The target is a bacterial acyl carrier protein.

Target sequence: MILKKVAEVIVDTAGCKLEDVTPEAELAALGVDSLKAITVLFELEEAFDIEIPNEVIPSIVTVGDIVNKIKEIQG

Starting minibinder sequence: SNSERAAKAFLAIFAPALEQFIEDTKAKVAGEPGGADGPIAKRMSRPDLIRLYRKLISFMRELAGDDPDIRALIRKVEALIRLLR

Modelled complex:
């Protein structure tokens, strides 16, 4: 559920293949640079009605990092 | 300091992409159309761009708000928000 929505946003932002968006995939390898990563997180904040702390952004490396942070915030 | 080190790393990696994003936003304001494969800035609505830029300012301010180069970049983004309104 969370991974599916995260993958949709990443594909829309980076134009990569949905099948490549796995929890282990590095955002950089999918074509998601630091600005695109911030854009992805902005869209996910709206989709999940959450606020992702700014200090977390530099620590996000993989798709799984995003999914785990959303789960952590939603509780 | 850790703050200065973080600012330098962020500026080296992030600033070129942000400068391009700003230029794409200016082009959008000037009436250049964006297609489905066009730059992200041209595909976003003005209200969404304003919200994104405000979040970017908050991020830069928290990261290294005292850094002169970060402050200059913040001022550039603030000016762009005024153009978008």
């Amino acid at each position: 559920m969370i991974l599916k929505k995260v993958a949709e946003v990443i594909v829309d932002t980076a134009g990569c293949k949905l099948e490549d968006v796995t929890p282990e995939a590095e955002l950089a390898a999918l074509g998601v640079d630091s600005l695109k990563a911030i854009t992805v997180l902005f869209e996910l904040e709206e989709a999940f009605d959450i606020e992702i702390p700014n200090e977390v952004i530099p620590s996000i490396v993989t798709v799984g990092d995003i999914v785990n942070k959303i789960k952590e915030i939603q509780g | 300091s850790n703050s200065e080190r973080a600012a330098k790393a962020f500026l080296a990696i992030f600033a070129p992409a942000l400068e391009q994003f700003i230029e794409d936003t200016k082009a959008k304001v000037a009436g250049e159309p964006g297609g489905a494969d066009g730059p992200i800035a041209k595909r976003m609505s003005r209200p969404d761009l304003i919200r994104l830029y405000r979040k970017l300012i908050s991020f830069m301010r928290e990261l290294a708000g005292d850094d002169p180069d970060i402050r200059a970049l913040i001022r550039k983004v603030e000016a762009l928000i005024r153009l978008l309104r």

All structures and binding effects described here are computed predictions, not measurements.

Trial 1 makes L56P in the binder's third helix, and binding probably deteriorates. Neither version has a reliable placement on the target, so contacts cannot explain the loss. Proline lacks the backbone NH that a helix needs, and it may also cost the binder useful leucine packing.

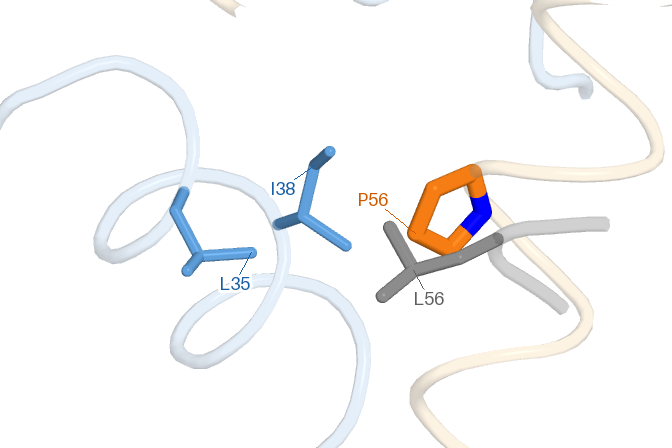
L56P beside target Leu35 and Ile38, with the old side chain in gray, the new one in orange and target residues in blue. The close-ups each come from a single predicted structure, whose polar contacts are dashed; some don't hold up in repeat predictions, and the text doesn't count them.

Trial 2 tests F21Y in the first helix, which would probably leave binding untouched. The binder's placement stays uncertain. Tyrosine keeps the aromatic ring and adds a hydroxyl, apparently to no advantage, so Phe21 stays.

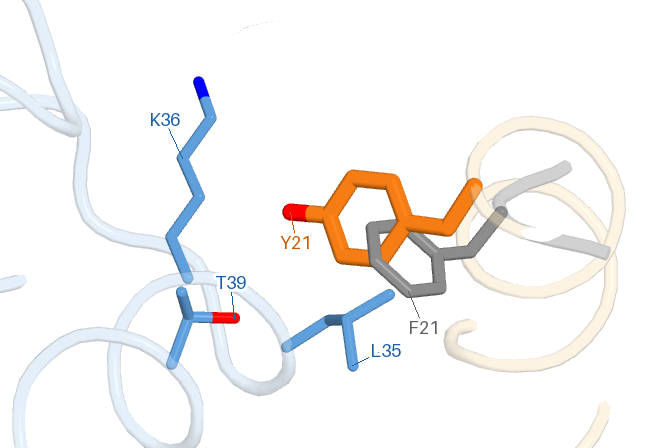
F21Y with target Leu35, Lys36 and Thr39.

Once F21I is made in trial 3, the predicted interaction is undermined. There are no dependable contacts to compare, but the tolerance of tyrosine suggests that this position prefers a flat ring to a smaller, branched side chain.

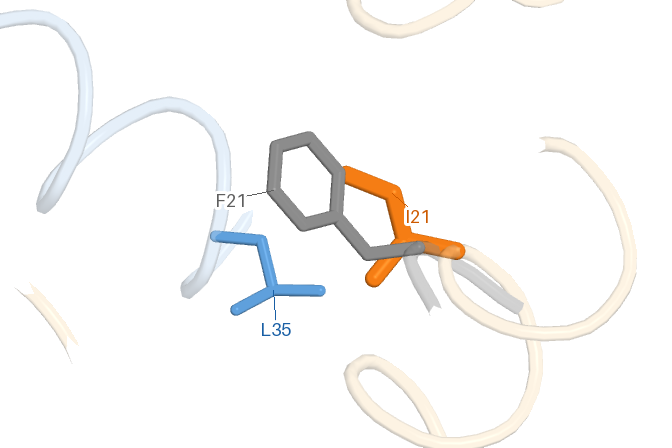
F21I with target Leu35.

Trial 4, E62R in the third helix, seems to hurt predicted binding. The change turns a negative side chain into a longer, positive one. Without a settled binding mode, the loss cannot be assigned to any charge pair.

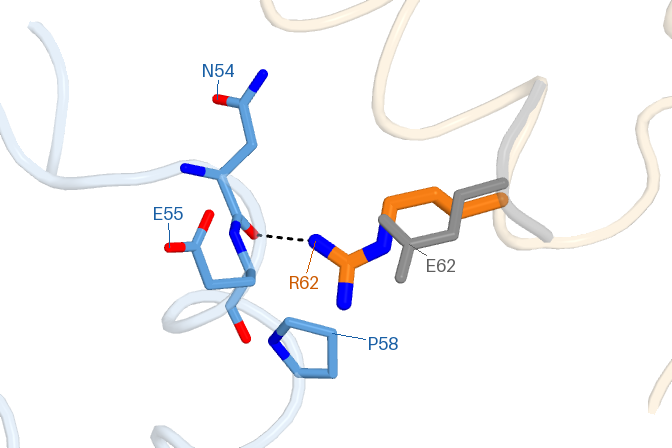
E62R near target Asn54, Glu55 and Pro58, with the old binder overlaid on the new pose.

In trial 5, what K55M does to modelled binding is reduce it. Methionine preserves much of lysine's reach from the third helix but removes its charge. That charge may be useful, although neither model is certain enough to show how.

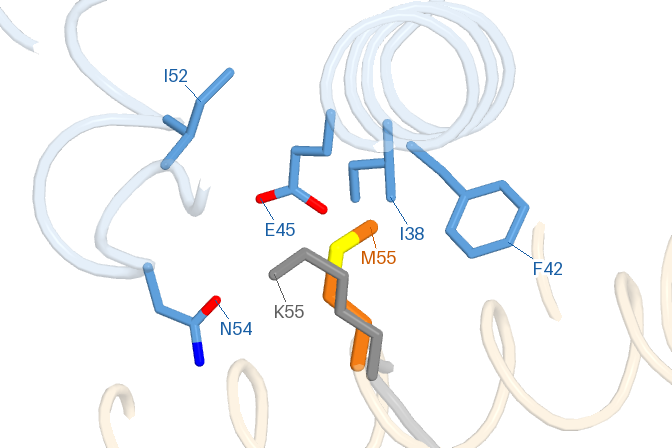
K55M with target Ile38, Phe42, Glu45, Ile52 and Asn54.

In trial 6, L52W leaves the design a weaker binder by prediction. Tryptophan's bulky double ring may be hard to accommodate at this third-helix site, but the complex remains too poorly defined to confirm it.

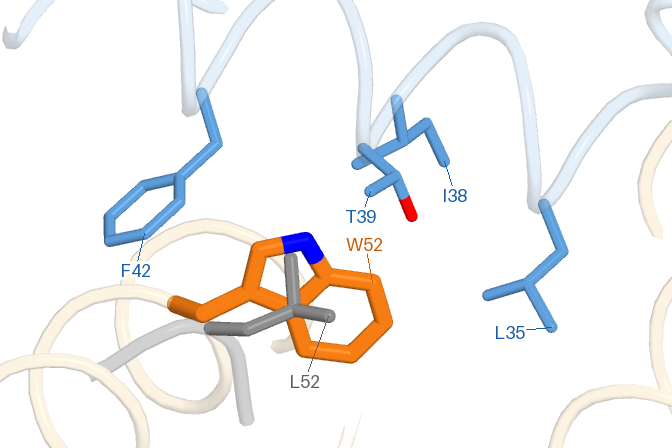
L52W with target Leu35, Ile38, Thr39 and Phe42.

For the L52A variant of trial 7, binding probably deteriorates. Again no trustworthy contacts emerge. Since both enlarging and trimming the side chain are unfavorable, leucine's intermediate size plausibly suits the position.

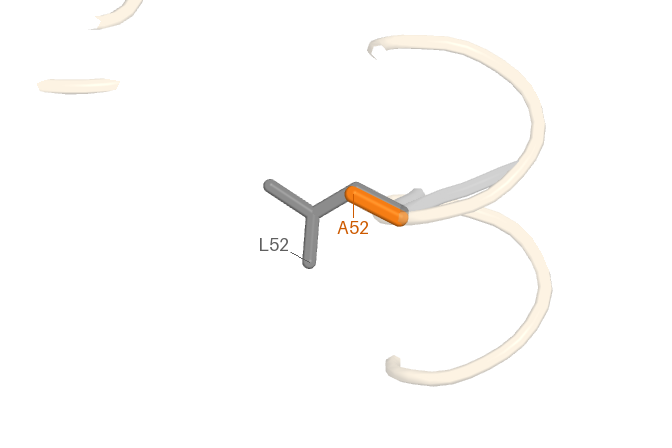
L52A with the old binder overlaid on the new pose and no target residue near enough to draw.

Trial 8 tests L56R, which would probably compromise binding. The placement is still unresolved, but proline and arginine both remove a hydrophobic leucine from the third helix, a possible common cause. The starting sequence remains the best design so far.

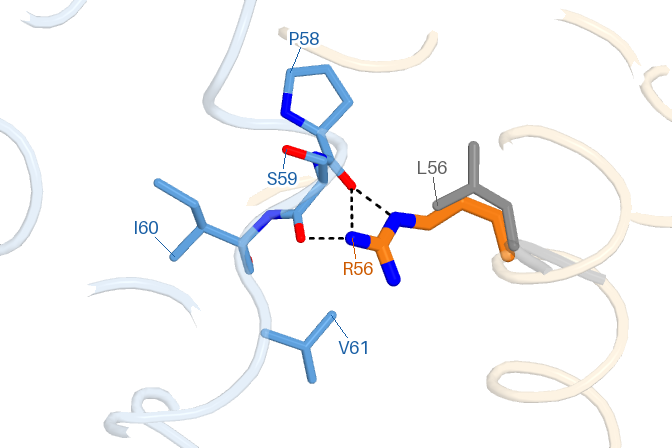
L56R near target Pro58, Ser59, Ile60 and Val61, with the old binder overlaid on the new pose.

Once D37Y is made in trial 9, the predicted interaction is greatly strengthened. The binder now takes up a well-defined position. Its Tyr37, in the loop after the first helix, hydrogen-bonds to target Asp33 and lies against target Asp33, Leu35 and Lys36. The ring offers a broad packing surface, whereas the original aspartate may have been repelled by target Asp33. D37Y is carried forward.

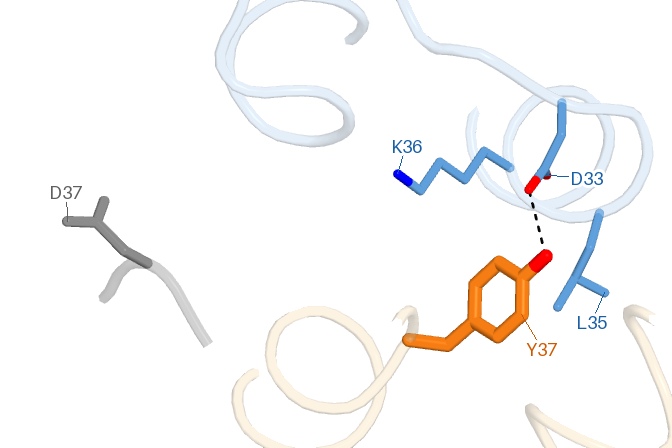
D37Y near target Asp33, Leu35 and Lys36, with the old binder overlaid on the new pose.

Trial 10, F14H in the first helix, seems to hurt predicted binding severely. Binder Phe14 rests against target Ser34, Leu35 and Ile38, and with histidine the defined binding mode disappears. This largely hydrophobic patch is probably a poor home for a polar ring, so Phe14 stays.

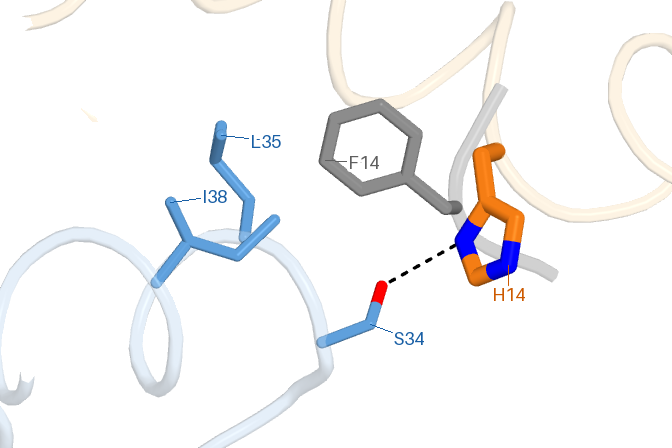
F14H with target Ser34, Leu35 and Ile38.

In trial 11, what F59T does to modelled binding is essentially nothing. Phe59, in the binder's third helix, touches target Ile38, Asn54 and Ile57. Threonine keeps only Asn54 but hydrogen-bonds to it, while binder Leu52 gains contact with target Thr39. The gains appear to offset the lost packing, and the change is not kept.

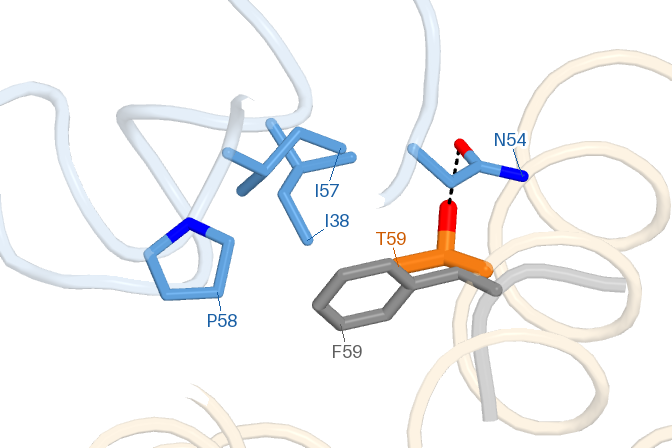
F59T with target Ile38, Asn54, Ile57 and Pro58.

In trial 12, Y37R is expected to leave the design a weaker binder. The tyrosine's hydrogen bond and packing vanish, and arginine finds no lasting partner, even though target Asp33 is oppositely charged. New contacts from binder Ala17 to target Leu35, and from binder Ile40 and Leu52 to target Thr39, do not compensate. With both aspartate and arginine inferior, the loop seems to need tyrosine's shape and hydroxyl more than a charge.

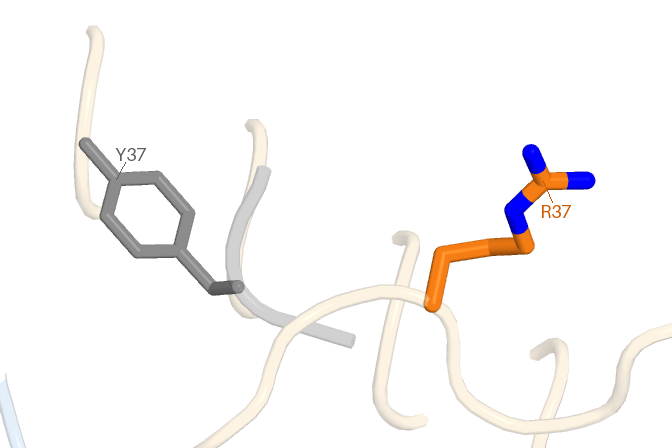
Y37R with the old binder overlaid on the new pose and no target residue within drawing range.

For the R43L variant of trial 13, binding probably persists unchanged. Arg43, in the binder's second helix, hydrogen-bonds to target Thr13 and the backbone of target Asp12, and forms a salt bridge with target Glu43. Leucine holds none of these, and the bridge from binder Arg51 to target Glu46 also goes, while binder Leu63 gains contact with target Pro58. The polar links may be worth little overall because water competes for them. Arg43 is retained.

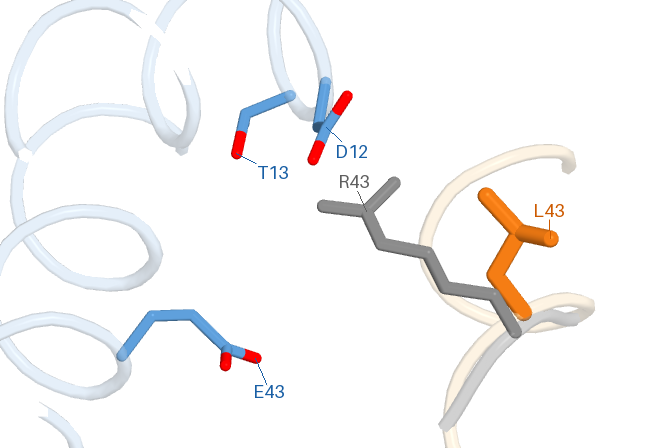
R43L with target Asp12, Thr13 and Glu43.

Trial 14 tests E62L, which would probably leave binding as it is. Binder Glu62 touches and hydrogen-bonds to target Asn54, but sits near the like-charged target Glu55. Leucine packs against both, perhaps trading the hydrogen bond for relief from repulsion. Binder Ala17, Ile40 and Phe59 also gain contacts with target Leu35, Thr39 and Pro58, respectively, without net benefit. The change is set aside.

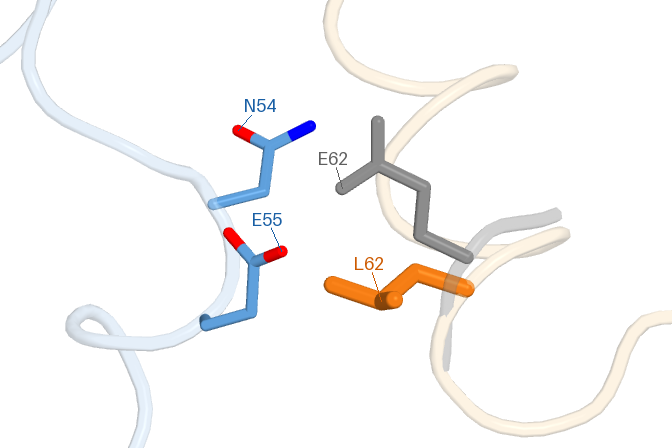
E62L with target Asn54 and Glu55.

Once I13D is made in trial 15, the predicted interaction is strengthened. Ile13, in the binder's first helix, only grazes target Ser34. Aspartate sits against that serine and hydrogen-bonds to both its side chain and its backbone, while binder Ala17 gains contact with target Leu35. A carboxylate likely suits the site because Ser34 begins a target helix, where backbone NH groups are free to donate hydrogen bonds. The best design so far becomes D37Y+I13D.

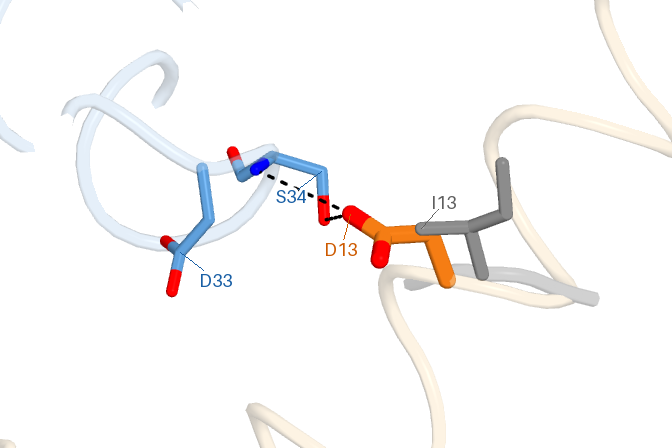
I13D with target Asp33 and Ser34.

Trial 16, A17Y in the first helix, seems neutral for predicted binding. Alanine already touches target Leu35, and tyrosine extends the contact to target Asp33. The extra surface apparently adds little, so Ala17 stays.

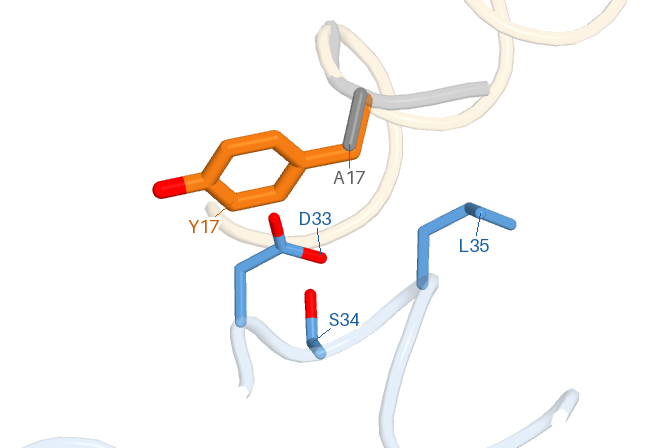
A17Y with target Asp33, Ser34 and Leu35.

In trial 17, R51T does essentially nothing to modelled binding relative to the best design so far. Arg51, in the binder's third helix, leans on target Phe42 and forms a salt bridge with target Glu46, whereas threonine makes no persistent contact. Binder Ile40 also loses target Thr13, and binder Arg43 loses its links to target Thr13 and Glu43, while binder Leu56 gains target Phe42. As in trial 13, these salt bridges look dispensable. The change is not kept.

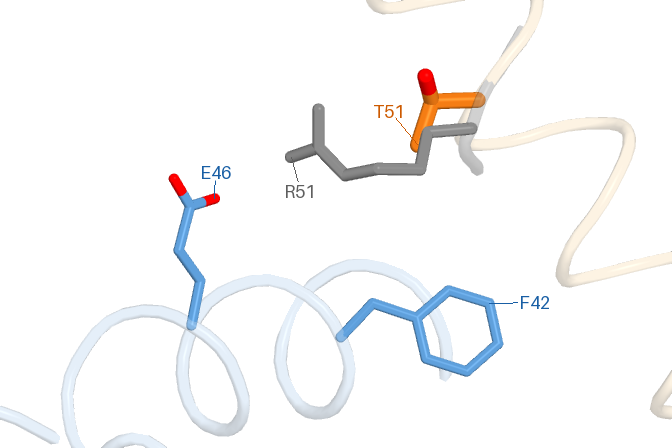
R51T with target Phe42 and Glu46.

In trial 18, F14L leaves the design a much stronger binder by prediction. Leucine covers the same target residues as phenylalanine: Ser34, Leu35 and Ile38. The backbone hydrogen bond to target Ser34 passes from binder position 14 to Phe10, and binder Leu52 and Lys55 gain contacts with target Thr39 and Ile38, respectively. A smaller side chain that, unlike histidine, remains nonpolar may let the helices settle more closely on the target. F14L is carried forward.

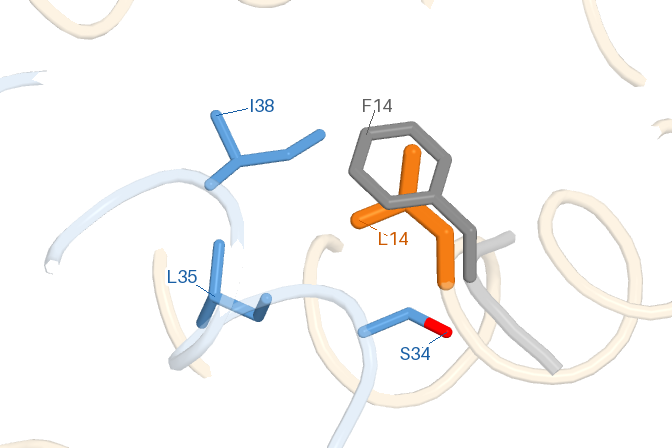
F14L with target Ser34, Leu35 and Ile38.

For the E62K variant of trial 19, binding probably stays about the same. Lysine still touches target Asn54 but loses the glutamate's hydrogen bond to it, and Glu62 is retained. Since lysine and leucine are both tolerated, charge alone does not explain the loss with arginine, which was tested in the starting design.

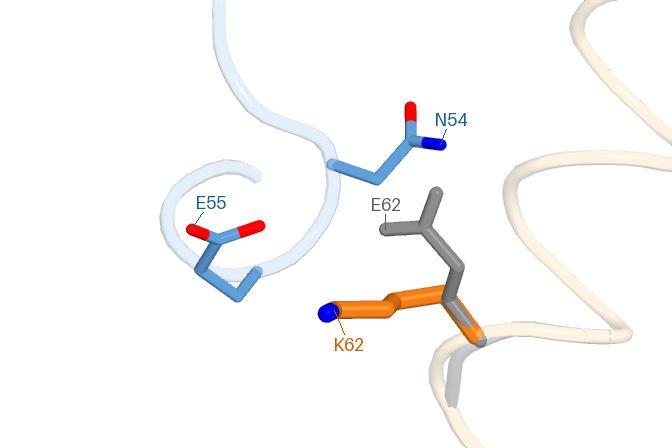
E62K with target Asn54 and Glu55.

The best design overall is I13D+F14L+D37Y, which has a confidently modelled interface and is predicted to bind far better than the start.

Its sequence: SNSERAAKAFLADLAPALEQFIEDTKAKVAGEPGGAYGPIAKRMSRPDLIRLYRKLISFMRELAGDDPDIRALIRKVEALIRLLR

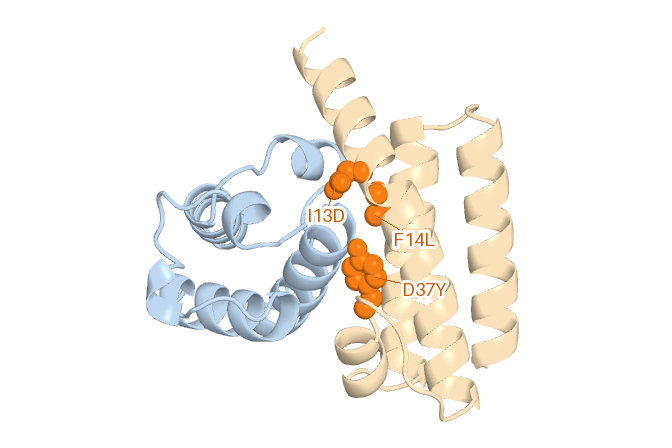
The whole final complex, with the target in pale blue, the binder in pale orange and the side chains changed by I13D+F14L+D37Y as orange spheres.

The predictions favor a binder that fits closely around the target's stretch from Asp33 to Ile38. Three binder positions stand out: a tyrosine at 37 to cover target Asp33, Leu35 and Lys36, a medium-sized nonpolar leucine at 14 against target Leu35 and Ile38, and an aspartate at 13 to accept hydrogen bonds from target Ser34.

Around these, the models favor an aromatic ring at binder position 21 on target Leu35, leucines at 52 and 56 on the surface formed by target Leu35, Ile38, Thr39 and Phe42, and a lysine at 55, which pairs with target Glu45. Those roles are inferred from the final complex, because the positions were varied before the binder had a defined placement. Binder positions 17, 43, 51, 59 and 62 also touch the target, but each accepts a quite different side chain with little predicted effect.

The predictions argue against histidine at binder position 14, aspartate or arginine at 37, isoleucine at 21, a much larger or smaller residue at 52, methionine at 55, proline or arginine at 56 and, at least in the starting design, arginine at 62.